The target is a STAS domain-containing protein from Actinomycetes, and the sequence used here may be a single domain of it. The binder is a nanobody.

Target sequence: MTIAITTFDCGGARIRAHCRHLATVVSIWGEIDSDNVERVGEYLRRFILGNSPVVLDMSGVTEFTLAGVPLLSMFDDGCNAAGVEWTLVPSEAVSAMVGDVFPANHSVHEALRDLADAIDNRRQLVLPLIKKSA

Starting nanobody: QVQLVESGGGLVQAGGSLRLSCAASGFTGRVWRMEWYRQAPGKEREGVASINIKGHGTRYADSVKGRFTISRDNAKNTVYLQMNSLKPEDTAVYYCNVLAILSEYSAGGYWGQGTQVTVSA

A model of the two together, with the target as the first chain:
């Protein structure tokens, strides 16, 4: 069975999700504005419920108006409430609008490495109590 | 209705200080980012300083770094601009700009009326 990476069309934007070992990478390309922000947001909600960490890759977003800010605010609030870890990979357009409000990385590869390091650090806080006492 | 009330402008001698305030009211949502802009006679409006919803992530124009400090009081939805070591080239109308999340998928930007800052030699 082929796990198809289906591109979801949200008007001026396209979205693709790719499940990786440590995280789901959700990539968005194109434009996010008041015309499509709701469709993009409703699609993104599925990843809040998935229990896997999320890398929200917006490096391909060429236009990101103020209307896109509520989208990221909703996603952050949802992830925090559900205990889902996430990080942003912004484009210049996205960075100009959101600045440093959200945890961000320069690339998907950096984001995945940082997630791996965070998981390993939490395990090291527990492992001395279990592993070394054996 | 959304209101932005700027205050603290005035006339000051070079080397002096002023503290500007911008109070935002009438929002039903969250104030995302608060910024100060200025416009000198015959020039385009330029960004001066900004601060995000978390009260950090401050940014400054190169011309004011080290002299101006932006801060905010989230409980009052108020942003401040402490202006020290003022120079005649700081003379301008200073504007407050507020970016707010109004609802789940809606946001807006709002401008104040401006406050005059005049720095005499």
């Amino acid at each position: 069975m082929t796990i198809a990476i289906t591109t979801f069309d949200c008007g001026g934007a396209r979205i693709r999700a790719h499940c990786r070992h440590l995280a789901t990478v959700v990539s968005i390309w194109g434009e996010i504005d008041s015309d499509n922000v709701e469709r993009v947001g409703e699609y993104l909600r599925r990843f809040i419920l998935g229990n896997s960490p999320v890398v929200l890759d917006m490096s391909g977003v060429t236009e990101f108006t103020l209307a896109g800010v509520p989208l990221l605010s909703m996603f952050d609030d949802g992830c925090n409430a559900a205990g889902v870890e996430w990080t942003l990979v912004p484009s210049e357009a996205v960075s100009a609008m959101v600045g440093d409000v959200f945890p961000a990385n320069h690339s998907v590869h950096e984001a995945l490495r940082d997630l791996a390091d965070a998981i390993d650090n939490r395990r090291q806080l527990v492992l001395p109590l279990i592993k070394k006492s054996a | 209705q959304v209101q932005l009330v700027e205050s603290g402008g005035g006339l000051v001698q070079a080397g002096g200080s002023l503290r500007l305030s911008c109070a935002a009211s009438g929002f039903t949502g969250r104030v995302w980012r608060m910024e100060w802009y200025r416009q000198a006679p015959g020039k385009e409006r330029e960004g001066v300083a900004s601060i995000n919803i978390k009260g950090h992530g401050t940014r400054y124009a190169d011309s004011v770094k080290g002299r101006f400090t932006i801060s905010r009081d989230n409980a009052k939805n108020t942003v401040y601009l402490q202006m020290n070591s003022l120079k005649p080239e700081d003379t301008a109308v200073y504007y407050c700009n507020v970016l707010a999340i109004l609802s789940e998928y809606s946001a807006g930007g709002y401008w104040g009326q401006g406050t005059q800052v005049t720095v005499s030699a």

The target's site is mostly helical. A hydrophobic patch around Leu66, Val69 and Pro70 extends to Val98 and the loop residues Val101 and Phe102, with charges supplied by Glu38, Glu42, Arg45, Asp76, Asp77 and Asp100. Numbering is sequential along each chain and follows no antibody scheme. All structures and outcomes here come from computation, not measurement.

Each step edits the working design, meaning the best nanobody so far.

## Step 1: Asn52

Q: The binder's Asn52, in CDR2, rests against target Val101. What does phenylalanine in place of Asn52 do?

A: Predicted binding hardly changes, so Asn52 stays. The ring reaches target Val98 and Gly99 as well as Val101, but binder Arg33 loses its hydrogen bond to the target's Met97 backbone. Gain and loss may cancel.

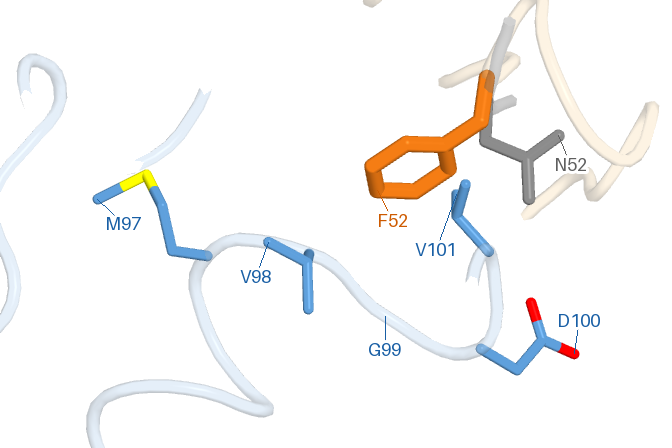
Phenylalanine (orange) in place of Asn52 (gray), with target residues Met97 to Val101 in blue. Throughout, dashed lines are the polar contacts of just the one model drawn; the text follows the consensus of the predictions, so the two can differ.

## Step 2: Ser103

Q: Ser103, in CDR3, only grazes target Pro70. How does glycine in place of Ser103 fare?

A: The modelled interface improves, and the edit is kept. Glycine also just grazes Pro70, while binder Ile53 now meets target Val101. The local contacts offer no clear explanation.

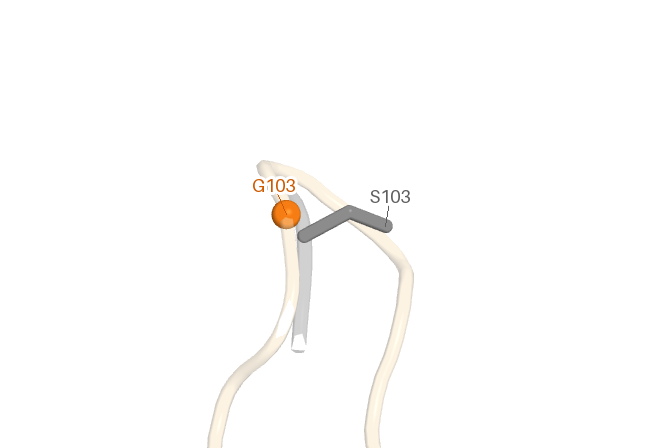
Glycine in place of Ser103, with no target residue near enough to draw.

## Step 3: Tyr105

Q: Tyr105, in CDR3, lies against target Val37, Glu38, Gly41, Glu42 and Met74, and hydrogen-bonds to Glu42 and Arg45. What follows from tryptophan in place of Tyr105?

A: The nanobody is predicted to bind more tightly, and Trp105 joins the working design. The hydrogen bonds go, but packing extends to target Pro70 and Leu71. The larger ring probably gains more by covering nonpolar surface than the polar contacts provided.

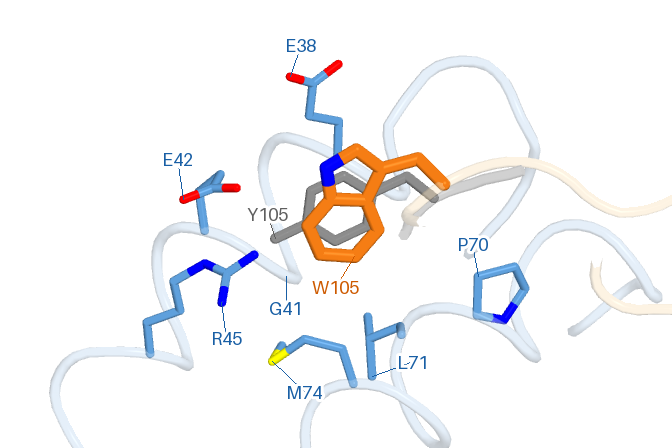
Tryptophan in place of Tyr105, among target residues including Glu42, Arg45, Pro70 and Leu71.

## Step 4: Arg30

Q: Arg30, in CDR1, hydrogen-bonds to target Ser73 and forms a salt bridge with Asp77. What happens with glutamate in place of Arg30?

A: The modelled interface deteriorates, so Arg30 remains. Glutamate finds no stable partner, and binder Asn52 loses contact with target Asp100 and Val101. Repulsion from the negative Asp77 is a likely cause.

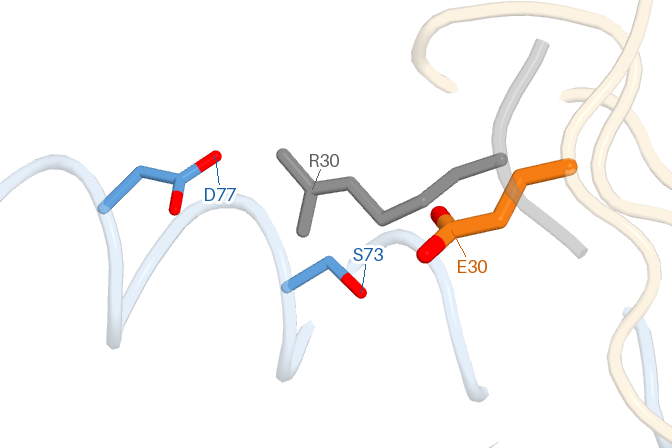
Glutamate in place of Arg30, with target Ser73 and Asp77.

## Step 5: Asn52 and Trp105

Q: Asn52 hydrogen-bonds to target Asp100 and touches Val101, while Trp105 spans the target helices bearing Val37 and Met74. What comes of tyrosine in place of both Asn52 and Trp105?

A: Binding is predicted to be far weaker, and both edits are dropped. The nanobody cannot be placed reliably, so there are no new contacts to read. Tyr105 was accommodated earlier, which casts suspicion on Tyr52 or the combination, but neither edit is isolated here.

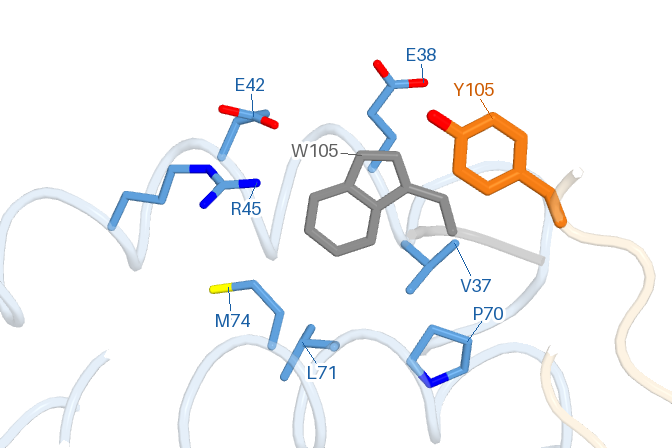
Tyrosine in place of Trp105, overlaid on the earlier design's pose, with target residues including Val37, Glu42, Arg45 and Met74.

## Step 6: Ala107

Q: Ala107, in CDR3, sits against target Leu66 and Pro70. What is the effect of leucine in place of Ala107?

A: This variant is predicted to bind more weakly and is set aside. Leucine touches the same residues, while binder Arg33 loses its bond to the target's Met97 backbone. The extra bulk may nudge the binder out of position.

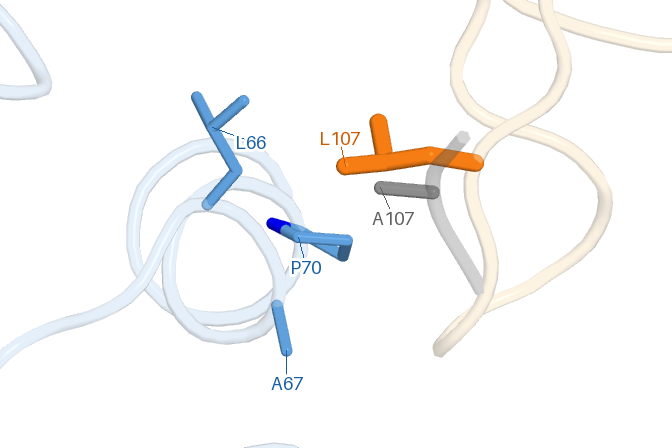
Leucine in place of Ala107, with target Leu66, Ala67 and Pro70.

## Step 7: Ser50 and Asn52

Q: In CDR2, Ser50 has no lasting target contact, and Asn52 meets target Asp100 and Val101. What about asparagine in place of Ser50 with phenylalanine in place of Asn52?

A: Together they improve the modelled interface, and both carry forward. Asn50 finds no steady partner. Phe52 trades the Asp100 hydrogen bond for packing against target Met97, Val98, Gly99 and Val101, and binder Arg59 gains a hydrogen bond to the target's Ala96 backbone. A ring plausibly suits this nonpolar stretch, but Phe52 alone was neutral in an earlier design, so the credit goes to the pair.

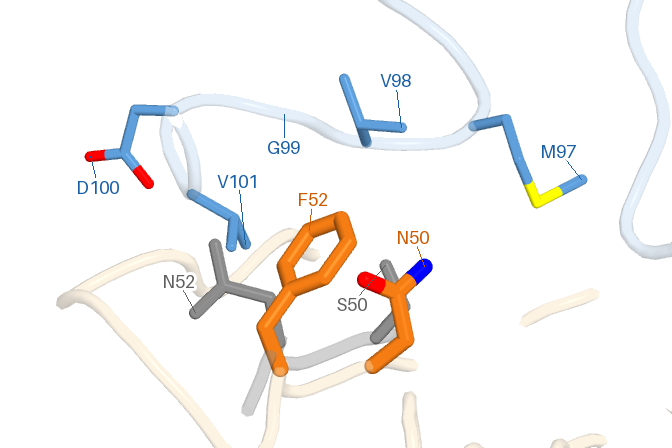
Asparagine in place of Ser50 and phenylalanine in place of Asn52, with target Met97 to Val101.

## Step 8: Lys54

Q: Lys54, in CDR2, leans on target Val101. How does arginine in place of Lys54 compare?

A: The two come out about level in predicted binding, and Lys54 stays. Arginine keeps the Val101 contact and adds a salt bridge to target Asp76, apparently to little benefit.

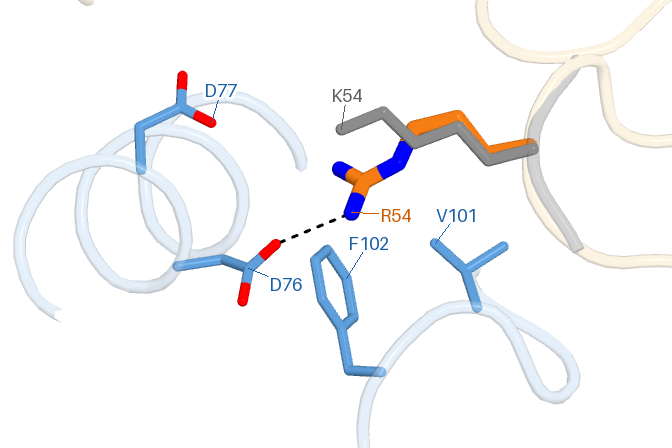
Arginine in place of Lys54, with target Asp76, Asp77, Val101 and Phe102.

## Step 9: Ala100

Q: Ala100, in CDR3, has no consistent contact with the target. What does leucine in place of Ala100 bring?

A: Tighter binding is predicted, and Leu100 enters the working design. It merely brushes target Leu66, and binder Ile101 loses contact with target Pro70. These contacts do not account for the gain.

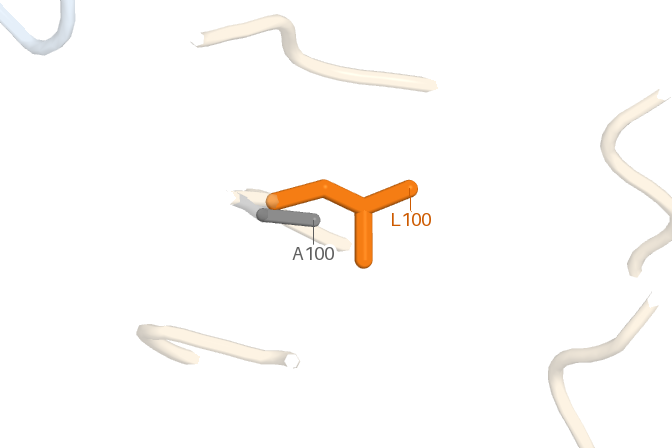
Leucine in place of Ala100, with no target residue near enough to draw.

## Step 10: Glu104

Q: Glu104, in CDR3, forms a salt bridge with target Arg45 but lies near the similarly charged Glu42. What results from arginine in place of Glu104?

A: The modelled interface deteriorates, so Glu104 is retained. Arginine pairs with Glu42 and now sits near the positive Arg45. Each residue meets both attraction and repulsion, which suggests that pairing with Arg45 is the better fit.

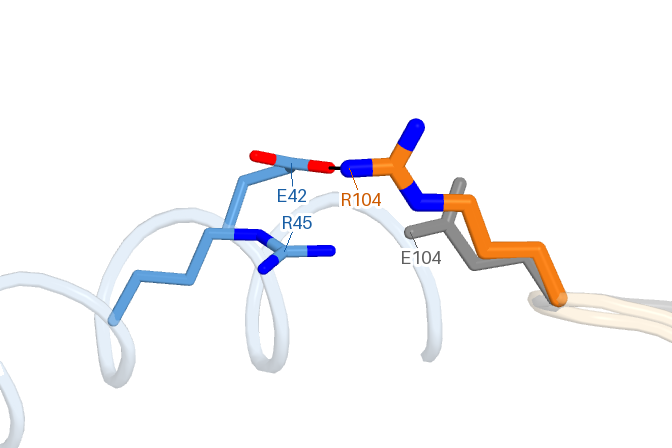
Arginine in place of Glu104, with target Glu42 and Arg45.

## Step 11: Lys54

Q: In the current working design, Lys54 forms a salt bridge with target Asp76 besides touching Val101. What does arginine in place of Lys54 do here?

A: Predicted binding is essentially unchanged, and lysine stays. Arginine makes the same contacts, so either long, positive side chain seems to serve.

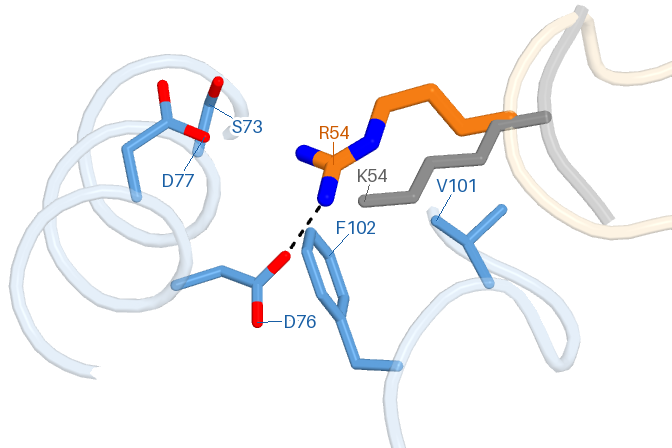
Arginine in place of Lys54, with target Ser73, Asp76, Asp77, Val101 and Phe102.

## Step 12: Leu99 and Ala107

Q: In CDR3, Leu99 and Ala107 both touch target Leu66, and Ala107 also meets target Pro70. What happens with arginine in place of Leu99 and serine in place of Ala107?

A: The modelled interface deteriorates sharply, and neither edit is kept. No trustworthy pose emerges. Charged or polar groups are probably costly to bury against this hydrophobic patch, though the two effects cannot be separated.

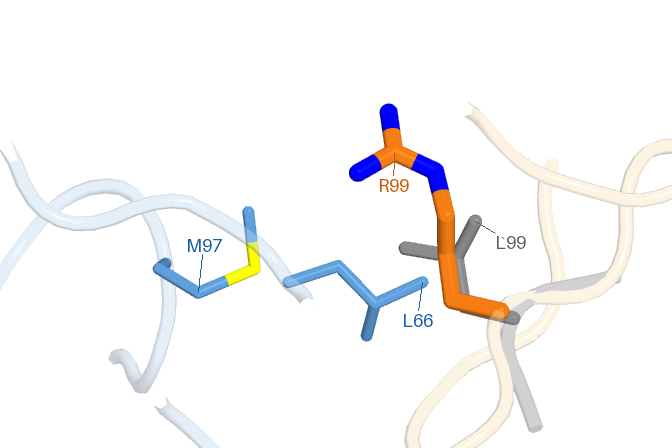
Arginine in place of Leu99, overlaid on the earlier design's pose, with target Leu66 and Met97.

## Step 13: Gly103

Q: Gly103 makes glancing contact with target Pro70. How does serine in place of Gly103, restoring the starting residue, turn out?

A: The modelled interface holds steady, and Gly103 remains. Serine's contact with Pro70 is just as faint. Glycine's earlier advantage may therefore depend on the rest of the sequence.

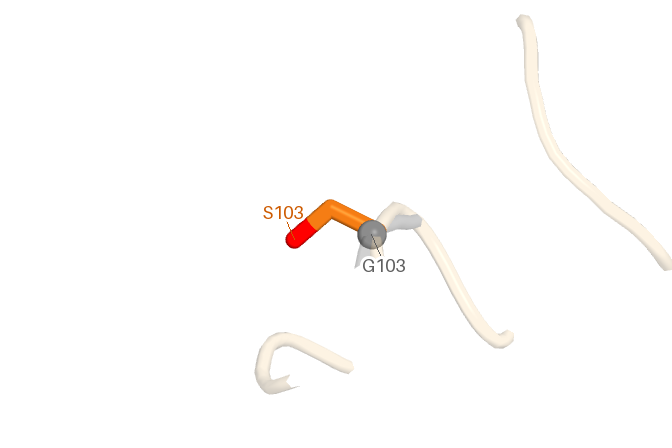
Serine in place of Gly103, with no target residue near enough to draw.

## Step 14: Ile101

Q: Ile101, in CDR3, presses against target Val69. What follows from arginine in place of Ile101?

A: The nanobody is predicted to bind far more weakly, so Ile101 stays. The variant's position on the target is too uncertain to assign contacts. A long, charged side chain likely fits poorly on the nonpolar surface around Val69.

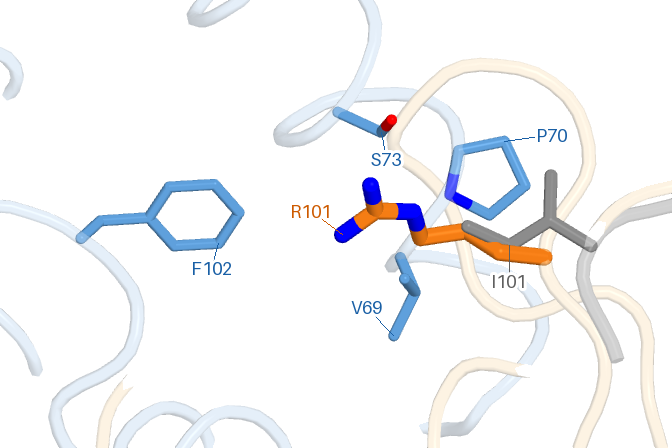
Arginine in place of Ile101, overlaid on the earlier design's pose, with target Val69, Pro70, Ser73 and Phe102.

## Step 15: Arg30

Q: Arg30 still hydrogen-bonds to target Ser73 and pairs with Asp77. What is the effect of tyrosine in place of Arg30?

A: There is little difference in predicted binding, and Arg30 is retained. Tyrosine keeps the Ser73 bond without the salt bridge, while binder Trp32 and Ile101 gain contact with target Leu66 and Pro70, respectively. The bridge thus seems replaceable, consistent with glutamate having suffered from its negative charge.

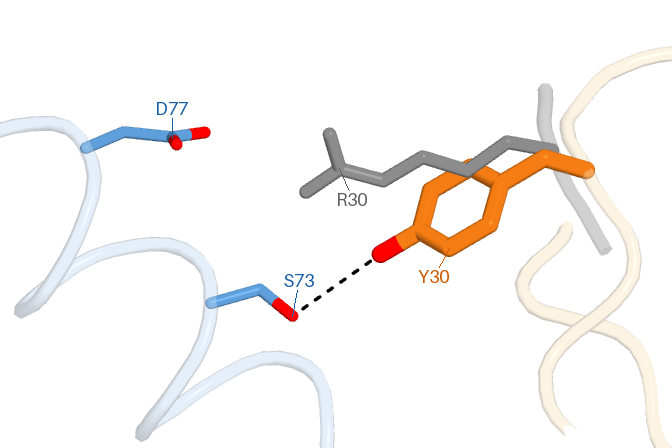
Tyrosine in place of Arg30, with target Ser73 and Asp77.

## Step 16: Ile53 and Lys54

Q: In CDR2, Ile53 now has no stable target contact, and Lys54 meets target Asp76 and Val101. What comes of tryptophan in place of Ile53 with arginine in place of Lys54?

A: The modelled interface improves, and both edits are adopted. Trp53 has no steady partner, and Arg54 repeats lysine's contacts. Arg54 alone was neutral in this same working design, which points to Trp53, by itself or with Arg54. The contacts do not reveal why.

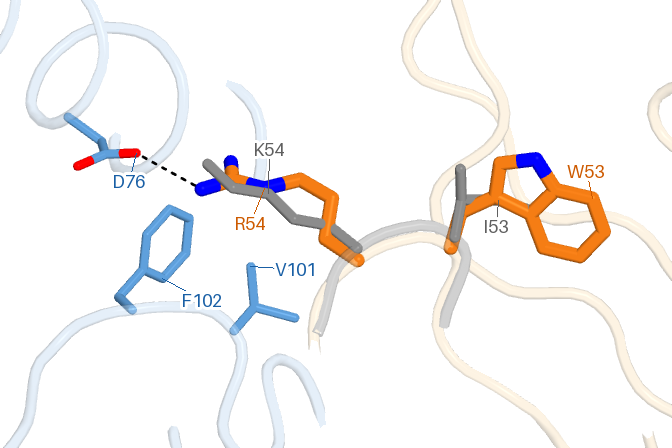
Tryptophan in place of Ile53 and arginine in place of Lys54, with target Asp76, Val101 and Phe102.

## The resulting design

The best design comes from step 16 and carries Asn50, Phe52, Trp53, Arg54, Leu100, Gly103 and Trp105. It is predicted to bind far more tightly than the starting nanobody, and its interface is modelled with confidence.

Final sequence: QVQLVESGGGLVQAGGSLRLSCAASGFTGRVWRMEWYRQAPGKEREGVANIFWRGHGTRYADSVKGRFTISRDNAKNTVYLQMNSLKPEDTAVYYCNVLLILGEWSAGGYWGQGTQVTVSA

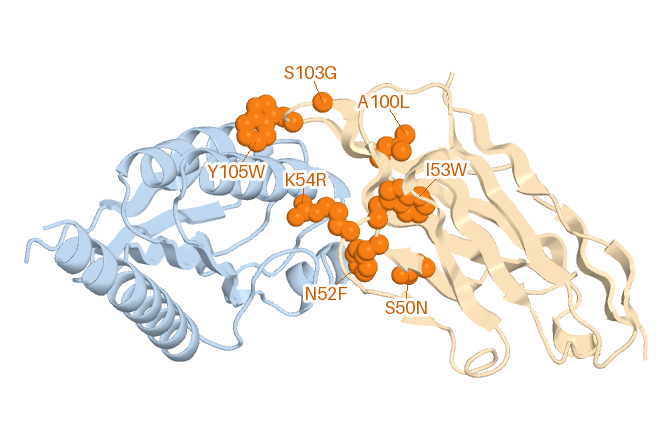
The final complex, with the target pale blue, the binder pale orange and side chains that differ from the start as orange spheres.

## What this target wants

The predictions favor a nonpolar core in CDR3: Leu99 on target Leu66, Ile101 on target Val69, a small Ala107 against target Leu66 and Pro70, and a broad Trp105 spanning the helices. The binder's aromatic Trp32 and Phe52 cover the target around Val98 and Val101, while binder Arg33 and Arg59 hydrogen-bond to the nearby target backbone. Positions 32, 33 and 59 are never varied, so their roles rest on modelled contacts alone.

Among the polar contacts, the predictions favor glutamate at binder position 104 facing target Arg45, lysine or arginine at 54 near target Asp76, and arginine or tyrosine at 30 bonding to target Ser73. Binder positions with little direct contact, such as 53, 100 and 103, can also matter.

They disfavor an acid at 30, arginine at 101 or 104, leucine's bulk at 107, and the combinations of Arg99 with Ser107 and Tyr52 with Tyr105.